A tryptophan is the most distinctive residue of this site on a 2EXR domain-containing protein from Periconia. It lies in a helix that runs from methionines and a valine to a pair of glutamates, near strands bearing arginines. The binder is a 64-residue helical minibinder. All structures here are computed, and the effect of each change is inferred from a prediction rather than measured.

Target sequence: MASFMSLPPEIRTEIYDLCLFPQHDYVAIHYCTKPRDLVSTTFKSPIFRLSAQIRTEALIRLFKTKAFEFSDLASMLRLLNWAGDYADMIKEVKIYVFKEITDETVVEQLRERLATMKGLKTITLLRSKTPNGMPSTIWYNMMRTVRVTEKAETQGVRINSVRVGQ

Starting design: MKTLFEKAKEAAKEFFKENPNADFFDFFDDLIDKASSAKDRNKIYQFFEKLTPEELEELMKIAQ

Co-folded model of the target and the binder:
Amino acid sequence: MASFMSLPPEIRTEIYDLCLFPQHDYVAIHYCTKPRDLVSTTFKSPIFRLSAQIRTEALIRLFKTKAFEFSDLASMLRLLNWAGDYADMIKEVKIYVFKEITDETVVEQLRERLATMKGLKTITLLRSKTPNGMPSTIWYNMMRTVRVTEKAETQGVRINSVRVGQ
Amino acid sequence: MKTLFEKAKEAAKEFFKENPNADFFDFFDDLIDKASSAKDRNKIYQFFEKLTPEELEELMKIAQ
């Protein structure tokens, strides 16, 4: 049988596109706060375990072509640390503006990390409608998420804000 | 001469008259969108970060 690697690169790429998150133009990284969450959820496909060359090609295709959506800042930091140099291929990240308190260490590390991502073009902030009378502590926590974008924005990254759901 | 906070209250009143279904974050986004530079956006960020809880509550009530 002809091996998968004997297929033209263009054909292998089409196979990766069909196998990896084919229904969405984004990858959802939600609540991946434990060391193994990424492998057991987002990167569980057998294609990442077939061979080192296939894993590398599949990861390159995934990181170059998909936006990455994060439910929280800790999950974003975990993905970016796990991805290493692959993170430089990411063109768009989407971040939920959460009400929960985030560790200031995570915020500072992400502010610096986002500014170093060579391929990053757009950060999209996803937020829900804020009710009137929202406590000030919730506003301050939401602003911490917004300020994660500060250094990247000074370097030309576009910041979008989108209201989603309810 | 009006303080920056008083100017912000006036801007909020105008915004919510024109946008009655908007929320407070929409007002913040509008100010950011109208800013002409990253430095001006940063000044808006810093203004909102330095609001006292009382000032922030006062601005949020205008959104009602």

## Design 1: Phe25Glu

Phe25Glu, in the binder's second helix, is predicted to impair binding relative to the starting design. Neither sequence yields a reliable complex, so the cost of trading an aromatic ring for a negative charge cannot be traced to contacts.

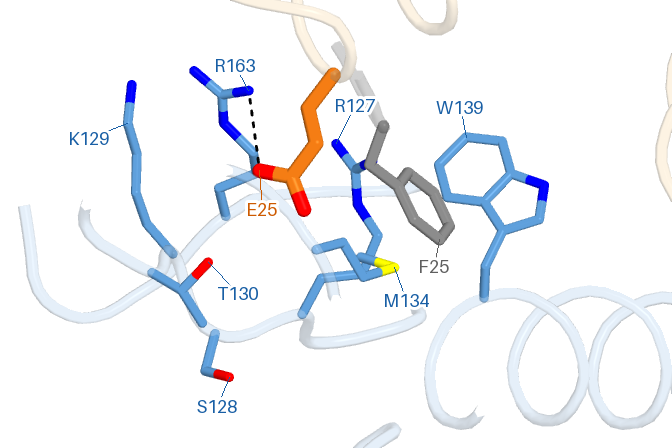
Phe25Glu near target Arg127, Thr130 and Trp139, with the old side chain in gray, the new one in orange and target residues in blue. Each close-up shows one of several predicted models, with close polar atoms joined by dashes; a bond that most other predictions lack is treated as absent in the text.

## Design 2: Phe48Val

Phe48Val, in the third helix, is predicted to impair binding. Valine offers less nonpolar surface and suits a helix less well, but the placement is too uncertain to say whether either matters.

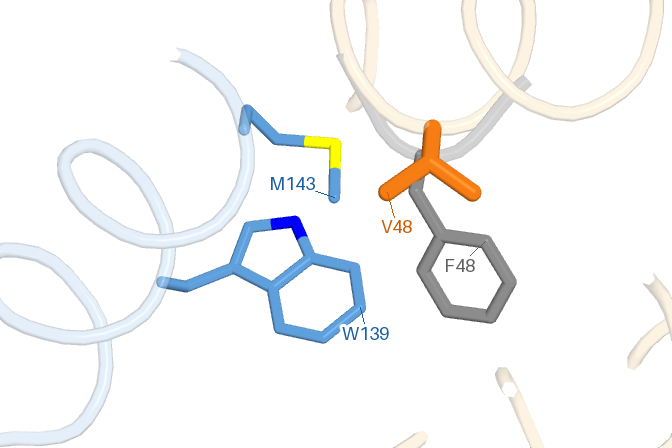
Phe48Val with target Trp139 and Met143.

## Design 3: Phe24Ser

With Phe24Ser, predicted binding is impaired. A small hydroxyl side chain replaces a ring in the second helix, and the binder still finds no dependable position.

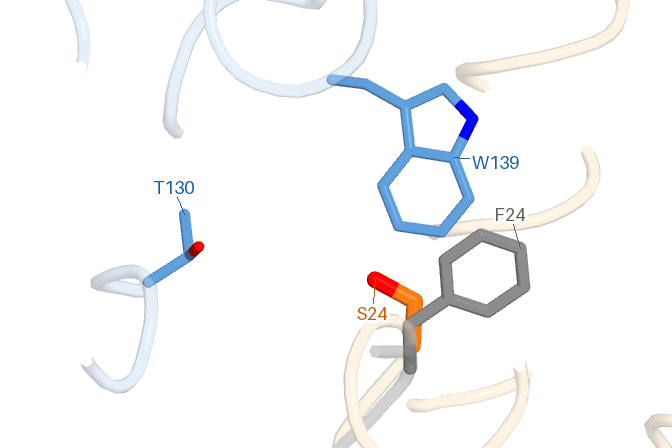
Phe24Ser beside target Thr130 and Trp139.

## Design 4: Asp23His

The loop change Asp23His is expected to impair binding. It removes a negative charge just before the second helix, although no trustworthy contacts are available to explain the result.

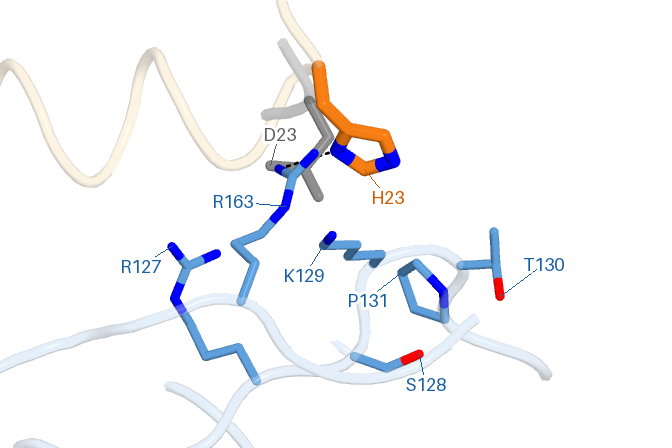
Asp23His with target residues Arg127 through Pro131 and Arg163.

## Design 5: Ala22Tyr

Ala22Tyr, in the same loop, is predicted to impair binding. The loop may accommodate a bulky ring poorly, but the complex remains unresolved.

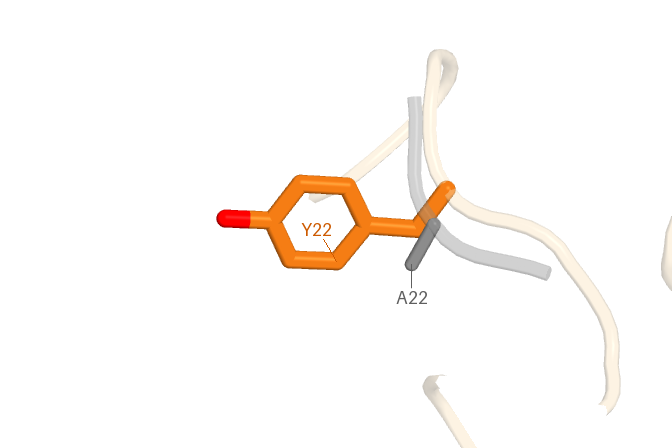
Ala22Tyr, with no target residue close enough to draw.

## Design 6: Leu51Phe

For Leu51Phe, the prediction is impaired binding. This enlarges a side chain in the loop between the third and fourth helices without settling the binder onto the target.

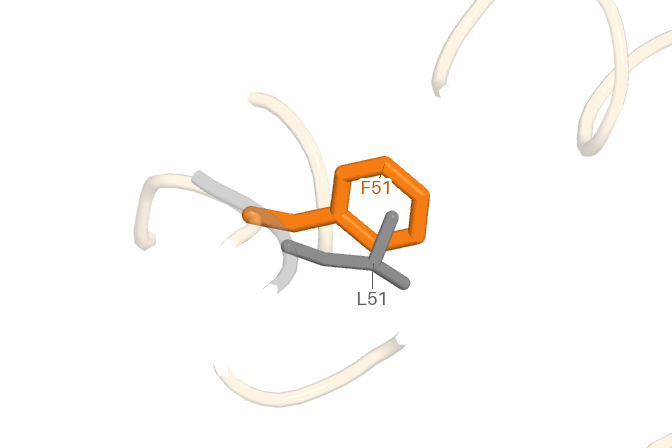
Leu51Phe, shown with no target residue in range.

## Design 7: Met60Glu

Met60Glu is predicted to impair binding. A charge replaces a flexible nonpolar group in the fourth helix, and the uncertain docking leaves the cause open.

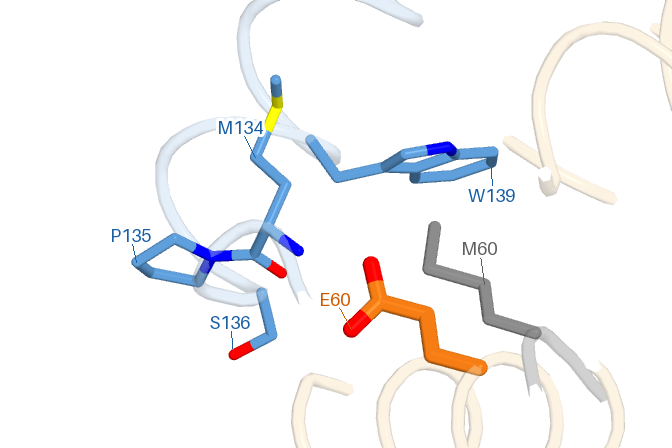
Met60Glu near target Met134, Pro135, Ser136 and Trp139.

## Design 8: Leu51Ala

Leu51Ala is predicted to improve binding and becomes the best design so far. The binder now adopts a credible position, with the backbone of Ala51 hydrogen-bonded to target Tyr140. Any residue could supply those backbone atoms, so the benefit is probably indirect. Since phenylalanine fared worse than leucine and alanine better, a small side chain may help this loop settle against the target.

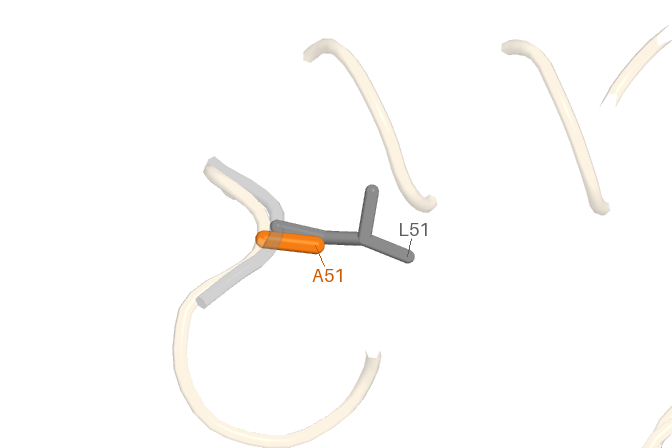
Leu51Ala, with no target residue near enough to be drawn.

## Design 9: Arg41Asn

Made on the Ala51 design, Arg41Asn is predicted to impair binding sharply. Arg41, in the third helix, forms a salt bridge with target Glu153. With the shorter, neutral asparagine, the complex is no longer reliably placed, suggesting that this version of the binder depends on the charge pair.

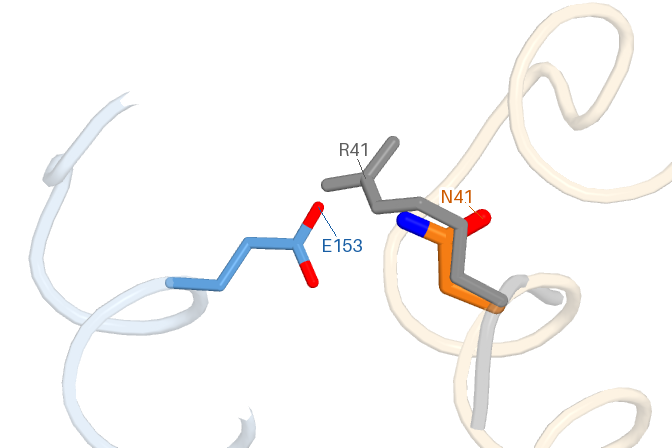
Arg41Asn with target Glu153.

## Design 10: Asp26Tyr

Asp26Tyr greatly impairs predicted binding. Asp26, in the second helix, forms salt bridges with target Arg127 and Arg163 on the strands. Tyrosine is bulky and cannot balance their positive charges, which may be why the binder loses its defined position.

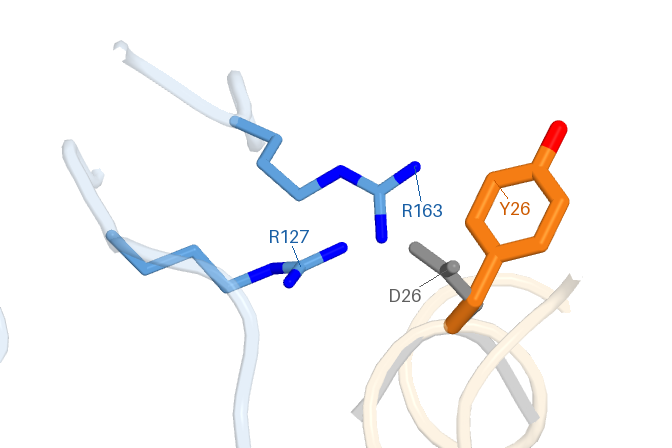
Asp26Tyr laid onto the earlier design's pose, with target Arg127 and Arg163.

## Design 11: Leu56Tyr

Leu56Tyr is expected to impair binding severely. Leu56, in the fourth helix, nestles against target Ser136, Trp139 and Tyr140, whereas the tyrosine variant has no dependable placement. A longer, rigid ring with a polar tip probably fits this largely aromatic patch poorly.

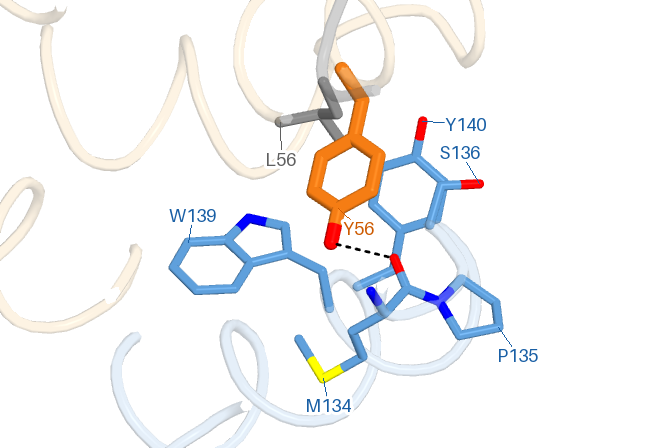
Leu56Tyr near target Met134, Ser136, Trp139 and Tyr140.

## Design 12: Tyr45Arg

Tyr45Arg is predicted to improve binding and is carried forward with Ala51. Tyr45, in the third helix, rests against target Val146 and hydrogen-bonds to Glu153. Arginine keeps the Val146 contact and turns the hydrogen bond into a salt bridge, so its long stem and charged tip appear well matched to a spot that is both nonpolar and acidic. Binder Leu56 loses contact with target Ser136.

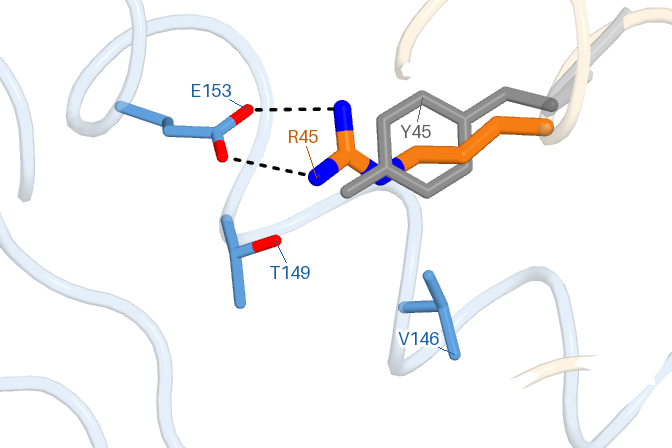
Tyr45Arg with target Val146, Thr149 and Glu153.

## Design 13: Asp29Met

Predicted binding improves with Asp29Met, which joins the best design so far. Asp29, in the second helix, has a salt bridge to target Arg127 and a hydrogen bond to Ser161. Methionine gives up both and lies along the strand at target Ile159, Asn160 and Ser161.

Elsewhere, binder Phe25 reaches target Val146, and binder Pro53 and Leu56 meet target Ser136, while binder Glu49 loses its contact and salt bridge with target Arg147. The added packing seems to outweigh the lost polar interactions.

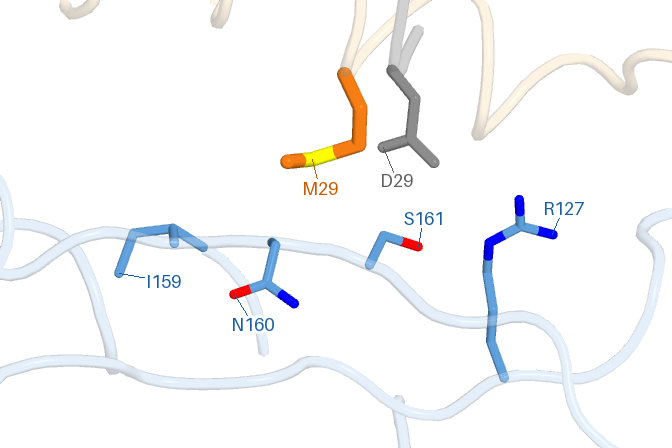
Asp29Met with target Arg127, Ile159, Asn160 and Ser161.

## Design 14: Asp26Asn

Asp26Asn is predicted to impair binding substantially. The salt bridges to target Arg127 and Arg163 give way to a glancing contact with Arg127. Binder Asp23 also loses its hydrogen bond to target Thr130, and binder Met29 leaves Ser161. Binder Glu49 regains its salt bridge to target Arg147, which does not compensate. Asparagine is nearly the size of aspartate, so this result and the tyrosine variant together point to a need for negative charge.

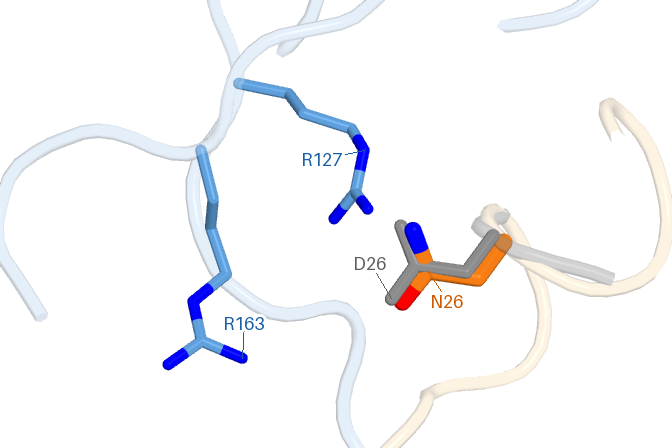
Asp26Asn beside target Arg127 and Arg163.

## Design 15: Asn21Asp

Asn21Asp leaves predicted binding essentially unchanged and is not kept. Both versions of this loop residue only graze target Arg163. The added charge forms no salt bridge, presumably because it lies too far toward the edge of the interface.

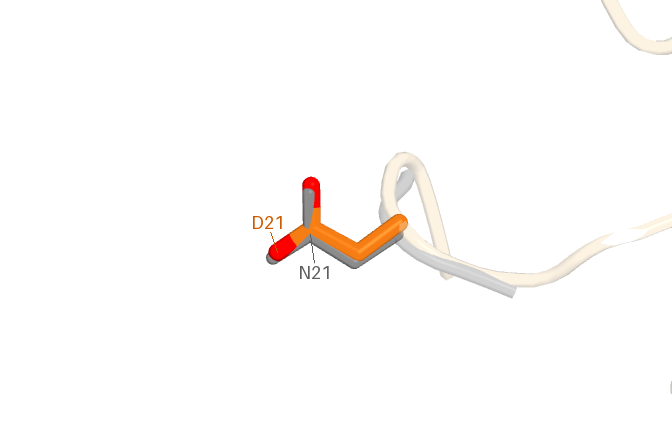
Asn21Asp, with no target residue within drawing distance.

## Design 16: Pro53Lys

Pro53Lys, in the fourth helix, is predicted to impair binding. Lysine retains proline's contact with target Ser136 and adds a backbone hydrogen bond to Tyr140, while binder Glu49 recovers its salt bridge with target Arg147. These contacts do not explain the decline. Proline's rigidity may help shape the start of the helix.

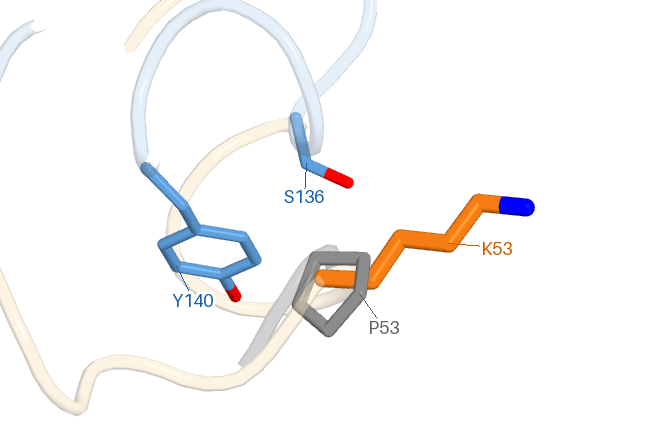
Pro53Lys with target Ser136 and Tyr140.

## Design 17: Met29Phe

For Met29Phe, the prediction is a large impairment of binding. The ring touches target Leu125 and Ser161 but abandons Ile159 and Asn160, and binder Phe25 loses contact with target Met143. Methionine outperforms both aspartate and phenylalanine, so this position seems to need a nonpolar chain flexible enough to follow the strand without disturbing its neighbors.

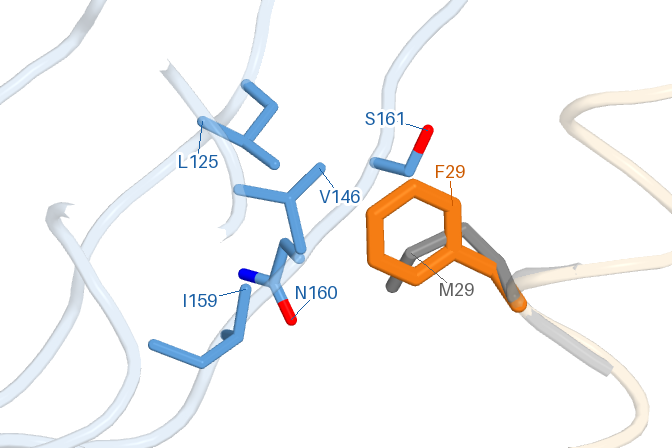
Met29Phe among target Leu125, Val146, Ile159, Asn160 and Ser161.

## Design 18: Arg41Asn

Made on the design carrying Ala51, Arg45 and Met29, Arg41Asn is predicted to improve binding and is kept. A hydrogen bond to target Glu153 replaces the arginine's salt bridge and packing there. Binder Arg45 gains hydrogen bonds to target Thr149 and the backbone of Val146, and the backbone of binder Phe25 gains one to target Thr130. Contacts between binder Glu49 and target Met143, and between binder Met60 and target Met134, disappear.

The same change was strongly unfavorable in Design 9. A likely explanation is that Arg45 now supplies the charge for Glu153, and removing the neighboring arginine lets it settle more closely. Met29 also differs between the two backgrounds, so this remains an inference.

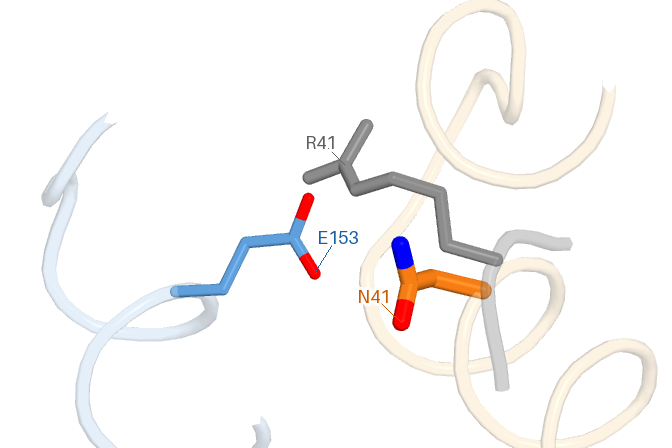
Arg41Asn with target Glu153, in the design containing Arg45 and Met29.

The best design overall combines Leu51Ala, Tyr45Arg, Asp29Met and Arg41Asn. It is predicted to bind far better than the starting design, with a confidently modelled interface.

Final design: MKTLFEKAKEAAKEFFKENPNADFFDFFMDLIDKASSAKDNNKIRQFFEKATPEELEELMKIAQ

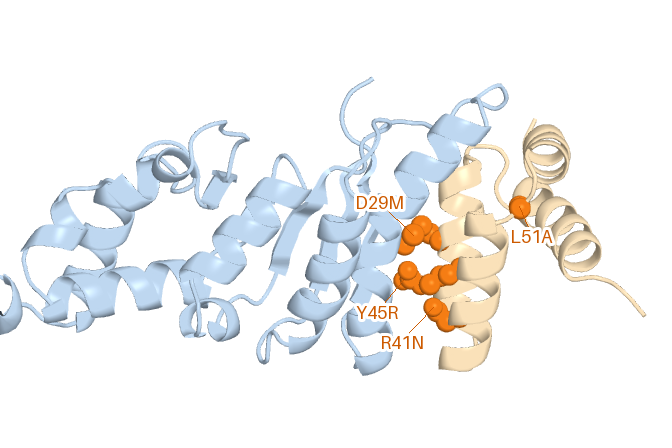
The final complex, with the target in pale blue, the binder in pale orange and side chains that differ from the start as orange spheres.

The predictions favor a nonpolar center built around target Trp139. Binder Phe24, Phe25, Phe28, Phe48 and Leu56 all contact it, and Phe25 and Phe28 extend to target Met143 and Val146. Smaller or polar replacements at binder positions 24, 25 and 48 are disfavored, though they were tested only before a reliable complex emerged. Flexible methionine suits binder position 29, against target Ile159 and Ser161, while a small residue at 51 and proline at 53 suit the region near target Ser136 and Tyr140.

Around this center, the predictions favor complementary charges. Binder Asp23 and Asp26 pair with target Arg127, and binder Arg45 pairs with target Glu153, supported by a neutral Asn41. The changes to avoid are neutralizing Asp26, placing aromatic rings at binder positions 29, 51 or 56, and leaving target Glu153 without a positively charged partner.